The target is a Se/S carrier protein-like domain-containing protein from Eubacteriales, possibly a single domain of a longer chain.

Target sequence: MYFIVLRSATAAEKARKILSGYKISSTTGKITTSKGCRFGIYTEHDPDKTCRLLSLGGLNCMEIRNGGDAG

Starting nanobody (VHH): QVQLVESGGGLVQAGGSLRLSCAASGFTDDDYVTAWYRQAPGKEREWVAAIDSSGDTTKYADSVKGRFTISRDNAKNTVYLQMNSLKPEDTAVYYCYVRASRPYWGQGTQVTVSA

Modelled complex:
């Protein structure tokens, strides 16, 4: 399970819609880090491919957090 | 180390054309996306166009469709943005962006479109 950080909750919802068109499941979410609240999407799919697809749709993946600790 | 160098910006009258280039170096990834973003004074940075590493997939913001064309020359490791029918609202700093395993940003090139 990966959490992909995006710039806003609005960007996270757009990301979910873009990925749905590619048959990549994801769920929007929010996590608290030492540097504050982060918005993004949870996905089990390869985060590098996911972020390349999001970039084609105009979204910048700011950080990729991996492992079960993402929430 | 990866470097992205934008060029081709300048001053042009409305209705004119410019071609931006983004030359990449130090880049080892085989699968990546290149995009152009722009930022006008007082506005947030906005996505303009994107192209995948093969050149087969291109995408455009609605505000530029039919006027701008993104293309690539893989022999030169360079991506182009052909901007036609320019409008004053296209005035911005244009940034090259590459998404591989991590993002890379260029320093930007100014485009100014006068009425």

The site is a largely helical surface that includes the target's Tyr22, Asp48, Cys51, Arg52, Ser55, Leu56 and Gly57. It continues through a loop from Gly58 to Cys61 and onto a strand at Met62. Nanobody residues are numbered sequentially, not by an antibody scheme.

All structures and outcomes here reflect a computer model's reading of the interface, not laboratory measurements. Each variant mutates the nanobody and is compared with the parent sequence, the best design up to that point.

## Position 102

What does Arg102Asp do in CDR3, where the arginine has no steady contact with the target? Predicted affinity is essentially unchanged, and the parent sequence stays. The aspartate makes no lasting contact either, which probably explains why reversing the charge matters so little.

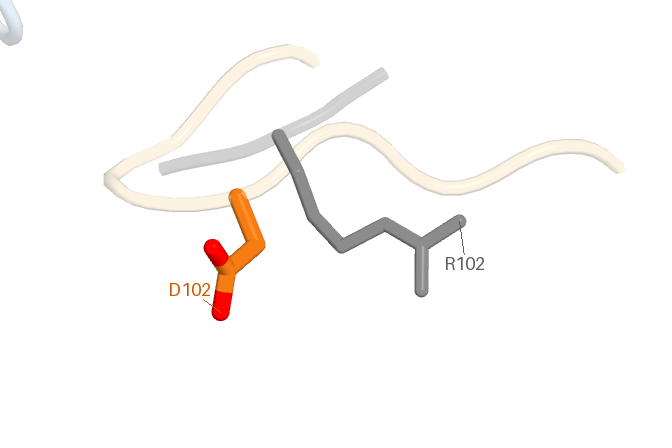
Arg102Asp, with no target residue near enough to draw; close-ups show old side chains in gray, new ones in orange and target residues in blue. Here and below, any dashes link polar atoms that lie close in one sampled model; the text counts only contacts that most of the models share.

## Positions 31 and 52

In CDR1, Asp31 forms a salt bridge with target Arg52, while in CDR2, Asp52 grazes target Leu56. How does Asp31Asn/Asp52Glu fare? It is predicted to improve binding and becomes the parent sequence. Asn31 still lies against the arginine, without the salt bridge, and Glu52 now packs against Leu56. Glutamate's extra methylene may help it reach the leucine, though neither mutation is tested alone.

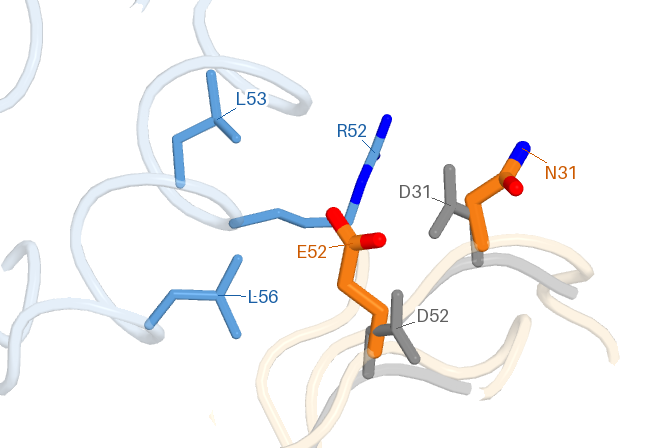
Asp31Asn/Asp52Glu beside target Arg52, Leu53 and Leu56.

## Positions 57 and 97

Thr57 in CDR2 brushes target Leu56, and Tyr97 in CDR3 hydrogen-bonds to target Ser55 and Asn60. What follows from Thr57Asn/Tyr97Phe? Predicted affinity holds level, so neither mutation is kept. Phe97, lacking the hydroxyl, loses both bonds, while Asn57 gains one to target Tyr22 and rests against Leu56. The gain may offset the loss.

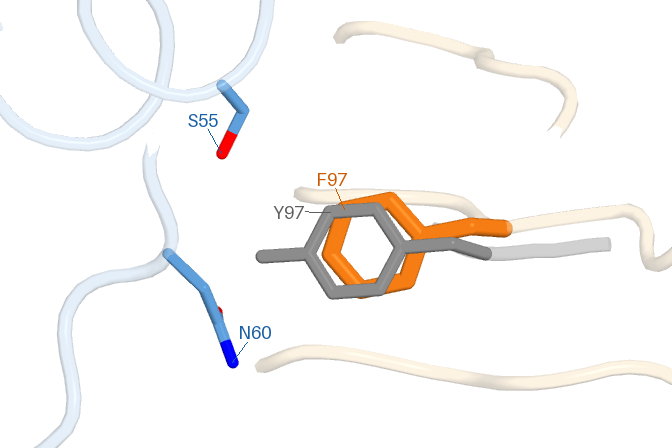
Tyr97Phe with target Ser55 and Asn60.

## Positions 31 and 97

What about Asn31Leu/Tyr97Trp, replacing an amide that lies against target Arg52 and the tyrosine bonded to target Ser55 and Asn60? Predicted affinity falls sharply, and the variant is dropped. The model finds no reliable pose, so new contacts cannot be read. Tryptophan may be too large, or leucine a poor neighbor for the charged arginine.

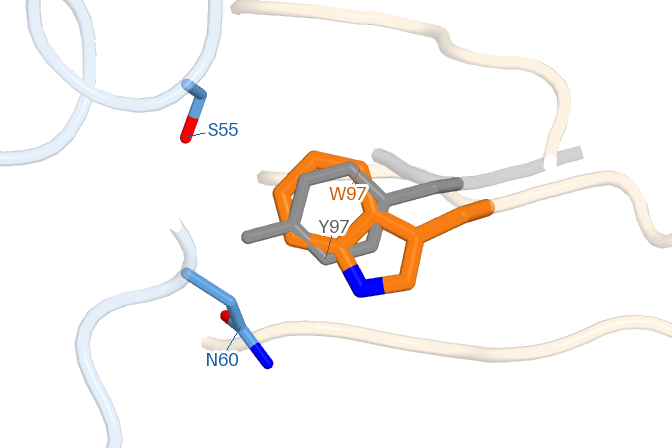
Tyr97Trp near target Ser55 and Asn60.

## Positions 31 and 99

Asn31 contacts target Arg52, while Arg99 in CDR3 lies across target Cys51, Arg52 and Ser55 and hydrogen-bonds to the Cys61 backbone. How does Asn31Asp/Arg99Gln compare? It is predicted to impair binding and is not kept.

Asp31 touches the arginine without restoring the salt bridge. Gln99 keeps the packing but loses the backbone bond, perhaps because it is shorter. The binder's Tyr97 also loses both hydrogen bonds, although framework Trp47 gains one to the target's Ser55 backbone.

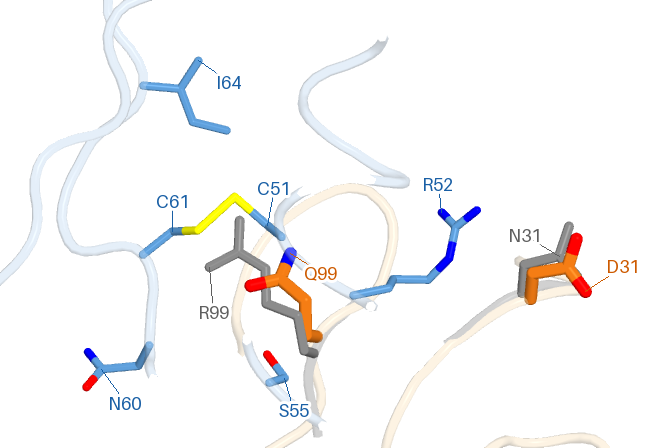
Arg99Gln/Asn31Asp with target Cys51, Arg52, Ser55, Asn60 and Cys61.

## Position 59

Lys59 in CDR2 rests against target Leu56, so what happens with Lys59Trp? This mutation is predicted to diminish binding greatly, and the parent sequence stands. No dependable pose emerges. A flexible lysine can lay its carbon chain along a leucine, whereas a rigid indole may not find room.

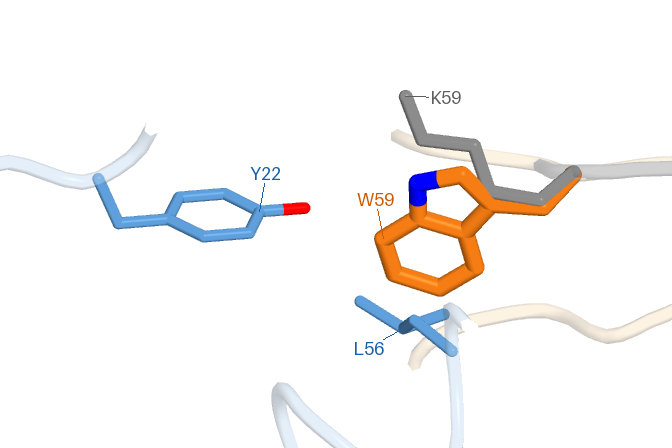
Lys59Trp beside target Tyr22 and Leu56.

## Positions 50 and 103

Ala50 in CDR2 packs against target Leu56, and Pro103 in CDR3 just reaches target Asn60. What is the effect of Ala50Thr/Pro103Thr? Predicted affinity drops steeply, the pose becomes uncertain, and both mutations are discarded. A branched, polar threonine may crowd the leucine, though the change at 103 could also contribute.

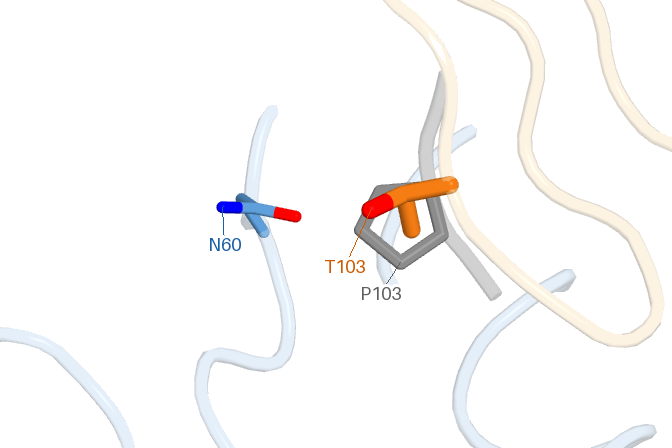
Pro103Thr near target Asn60.

## Position 31

What does Asn31Tyr do at the contact with target Arg52? It is predicted to impair binding severely and is set aside. Aromatic rings often stack on arginine, but here the model cannot place the nanobody with confidence. Since this is the only mutation, the ring itself is probably too bulky for the spot.

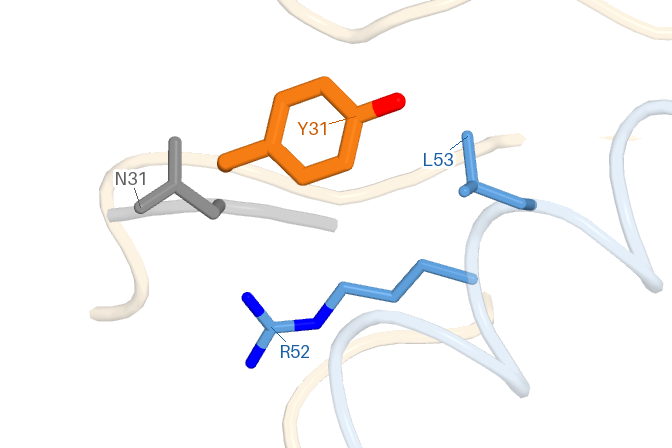
Asn31Tyr with target Arg52 and Leu53.

## Positions 32, 33 and 103

In CDR1, Tyr32 skims target Arg52 and Val33 sits against target Arg52, Ser55 and Leu56, while Pro103 grazes target Asn60. How does Tyr32Trp/Val33Ile/Pro103Arg fare? Predicted affinity falls a long way, with no trustworthy pose, so the parent sequence remains. All three side chains grow. Crowding at the closely packed position 33 is plausible but is not isolated.

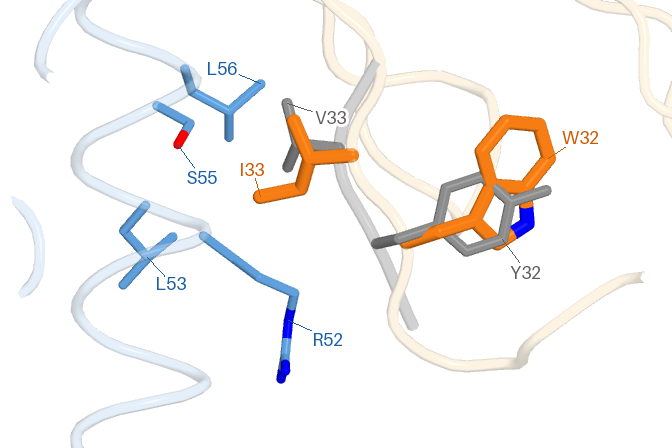
Val33Ile/Tyr32Trp beside target Arg52, Leu53, Ser55 and Leu56.

## Positions 97, 99 and 101

Tyr97Glu/Arg99Ile/Ser101Tyr replaces the tyrosine bonded to target Ser55 and Asn60, the arginine bonded to the target's Cys61 backbone, and a serine brushing target Asp48. What results? The variant is predicted to diminish binding drastically and is abandoned. Its placement is unresolved, but losing two hydrogen-bonding CDR3 side chains at once is a likely cause.

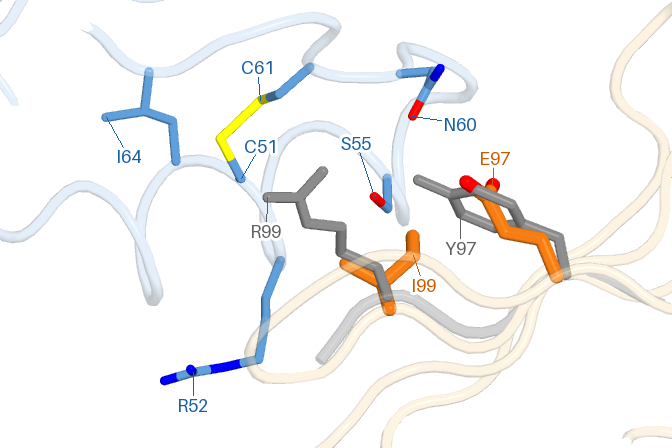
Arg99Ile/Tyr97Glu with target Cys51, Arg52, Ser55, Asn60 and Cys61.

## Position 103

Pro103 has only a glancing contact with target Asn60, so what does Pro103Phe change? Predicted affinity rises, giving a new parent sequence. The phenyl ring lightly touches target Asn60, Cys61 and Met62. It probably helps by extending nonpolar coverage toward the methionine.

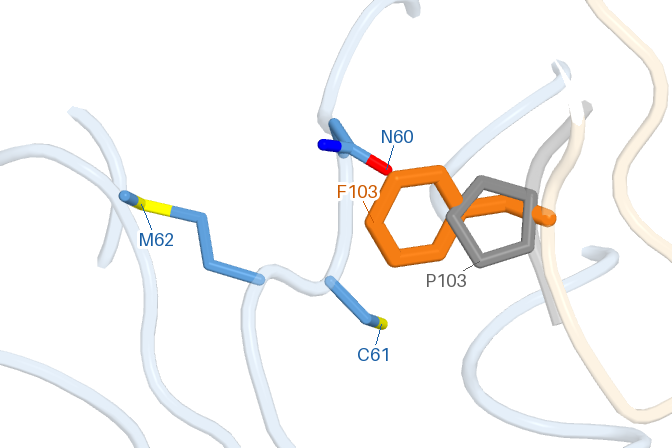
Pro103Phe beside target Asn60, Cys61 and Met62.

## Positions 33 and 101

Val33 packs against target Arg52, Ser55 and Leu56, and Ser101 lies at the edge of target Asp48. What comes of Val33Gln/Ser101Tyr? It is predicted to impair binding heavily, yields no convincing pose and is not retained. A longer, polar glutamine may suit the valine's niche poorly. However, Ser101Tyr has now appeared in two large predicted losses and could share the blame.

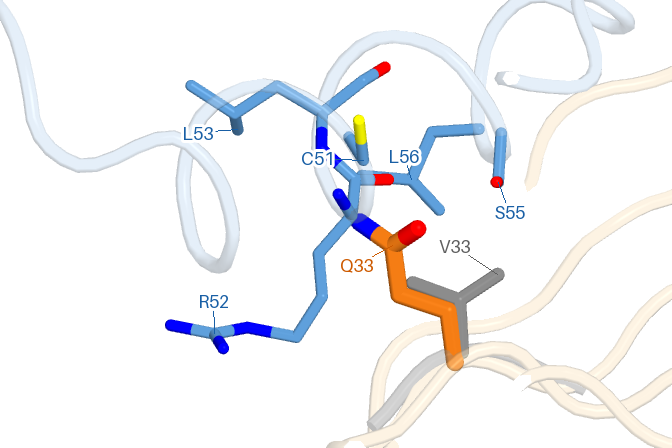
Val33Gln with target Cys51, Arg52, Ser55 and Leu56.

## Position 54

Does Ser54Asp matter, at a CDR2 position with no steady target contact? Predicted affinity falls, so the serine stays. The aspartate has no persistent partner either, and the contacts do not explain the result.

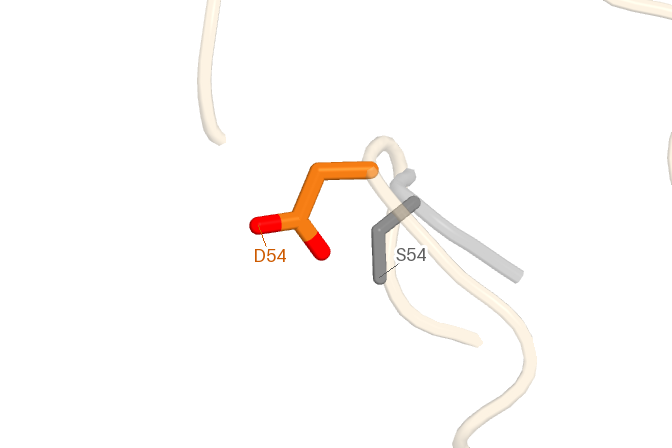
Ser54Asp, with no target residue close enough to be shown.

## Positions 31, 99 and 103

Asn31 lies against target Arg52, and Phe103 brushes target Asn60, Cys61 and Met62. Arg99 spans target Cys51, Arg52 and Ser55, bonding to Asn60 and the Cys61 backbone. How does Asn31Asp/Arg99Val/Phe103Trp compare? It is predicted to diminish binding, and the parent sequence is kept.

Trp103 packs broadly, against target Cys51 and Cys61 through Ile64, but Asp31 only grazes the arginine and Val99 makes no hydrogen bonds. As with Gln99, the binder's Tyr97 loses both its bonds while Trp47 gains one to the target's Ser55 backbone. This repetition suggests that Arg99 helps position Tyr97, although both variants also carry Asp31.

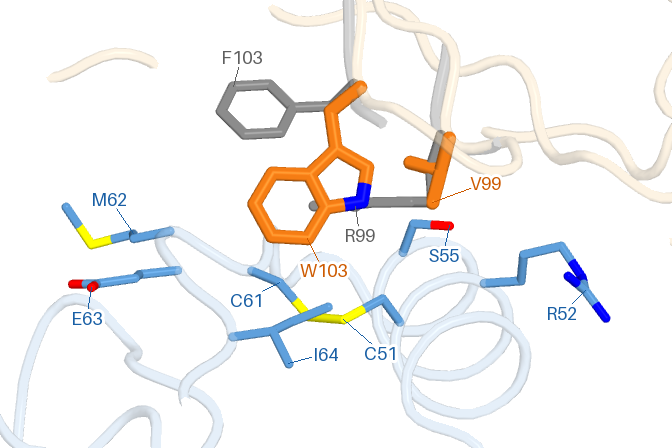
Arg99Val/Phe103Trp with target Cys51, Arg52, Ser55 and Cys61 through Ile64.

## Positions 31, 32 and 101

Asn31 packs against target Arg52, Tyr32 skims the same residue, and Ser101 brushes target Asp48. What does Asn31Glu/Tyr32Thr/Ser101Arg do? It is predicted to boost binding and takes over as the parent sequence.

Glu31 forms a salt bridge with Arg52, while Thr32 and Arg101 keep only light contacts. Elsewhere, the binder's Tyr97 settles against target Ser55, and Phe103 against target Met62. Glutamate's combination of charge and reach is a plausible reason, but the three mutations cannot be separated.

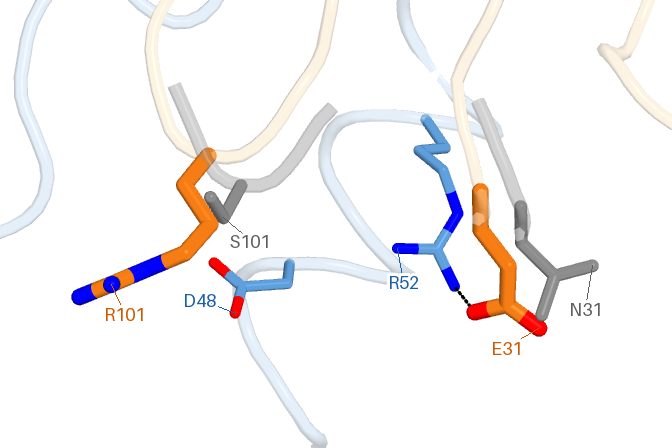
Asn31Glu/Ser101Arg with target Asp48 and Arg52.

## Position 103 again

Phe103 now packs against target Asn60 and Met62. What happens with Phe103Gly? Predicted affinity falls markedly, and the phenylalanine stays. Gly103 has no steady target contact, and the binder's Tyr97 loses both hydrogen bonds and its packing on Ser55. Framework Tyr37 gains a bond to Asn60, apparently too little to compensate. The ring seems both to cover the target and to steady CDR3.

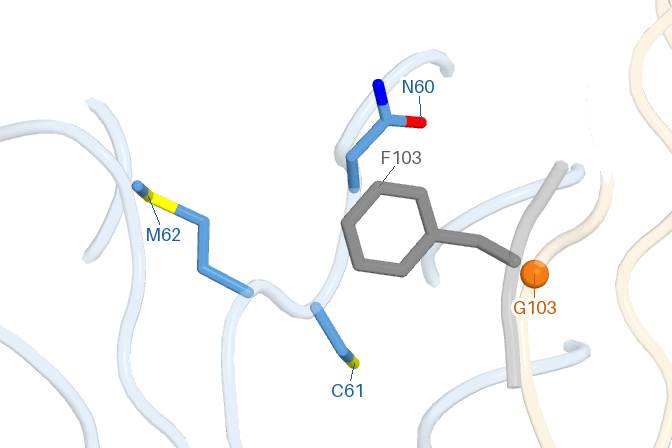
Phe103Gly near target Asn60, Cys61 and Met62.

## The resulting design

The best design carries Asp31Glu/Tyr32Thr/Asp52Glu/Ser101Arg/Pro103Phe relative to the start. Its predicted affinity is far higher, and its interface is modelled with confidence.

Final sequence: QVQLVESGGGLVQAGGSLRLSCAASGFTDDETVTAWYRQAPGKEREWVAAIESSGDTTKYADSVKGRFTISRDNAKNTVYLQMNSLKPEDTAVYYCYVRARRFYWGQGTQVTVSA

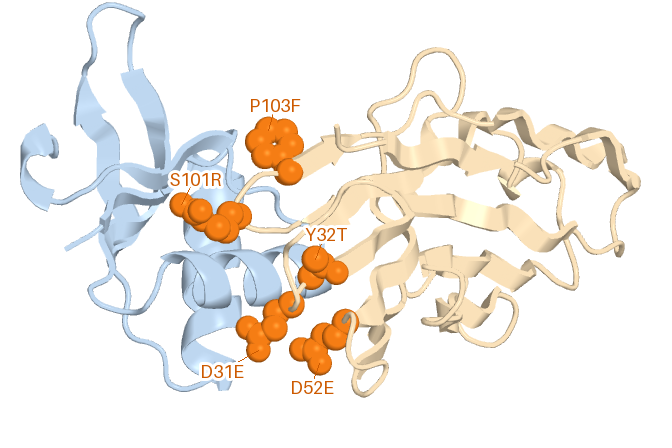
The final complex, with the target pale blue, the nanobody pale orange and side chains that differ from the start as orange spheres.

## What this target wants

Along the target's helix, the predictions favor glutamate at binder position 31 to pair with Arg52. Around target Leu56, they favor compact Val33 and Ala50 together with the flexible chains of Glu52 and Lys59. Framework Tyr37 and Trp47 lie against target Gly58.

At the target's loop and strand, they favor Arg99 reaching Asn60 and the Cys61 backbone, and Phe103 covering Asn60 and Met62. Tyr97 bonds to target Ser55 and Asn60, though phenylalanine is tolerated there when accompanied by Asn57.

The clearest changes to avoid, each tested alone, are tyrosine at 31, tryptophan at 59, glycine at 103 and, less severely, aspartate at 54. Enlarging binder residues 33 or 50 and shortening 99 also go with weaker predicted binding, although that evidence comes only from combined mutations.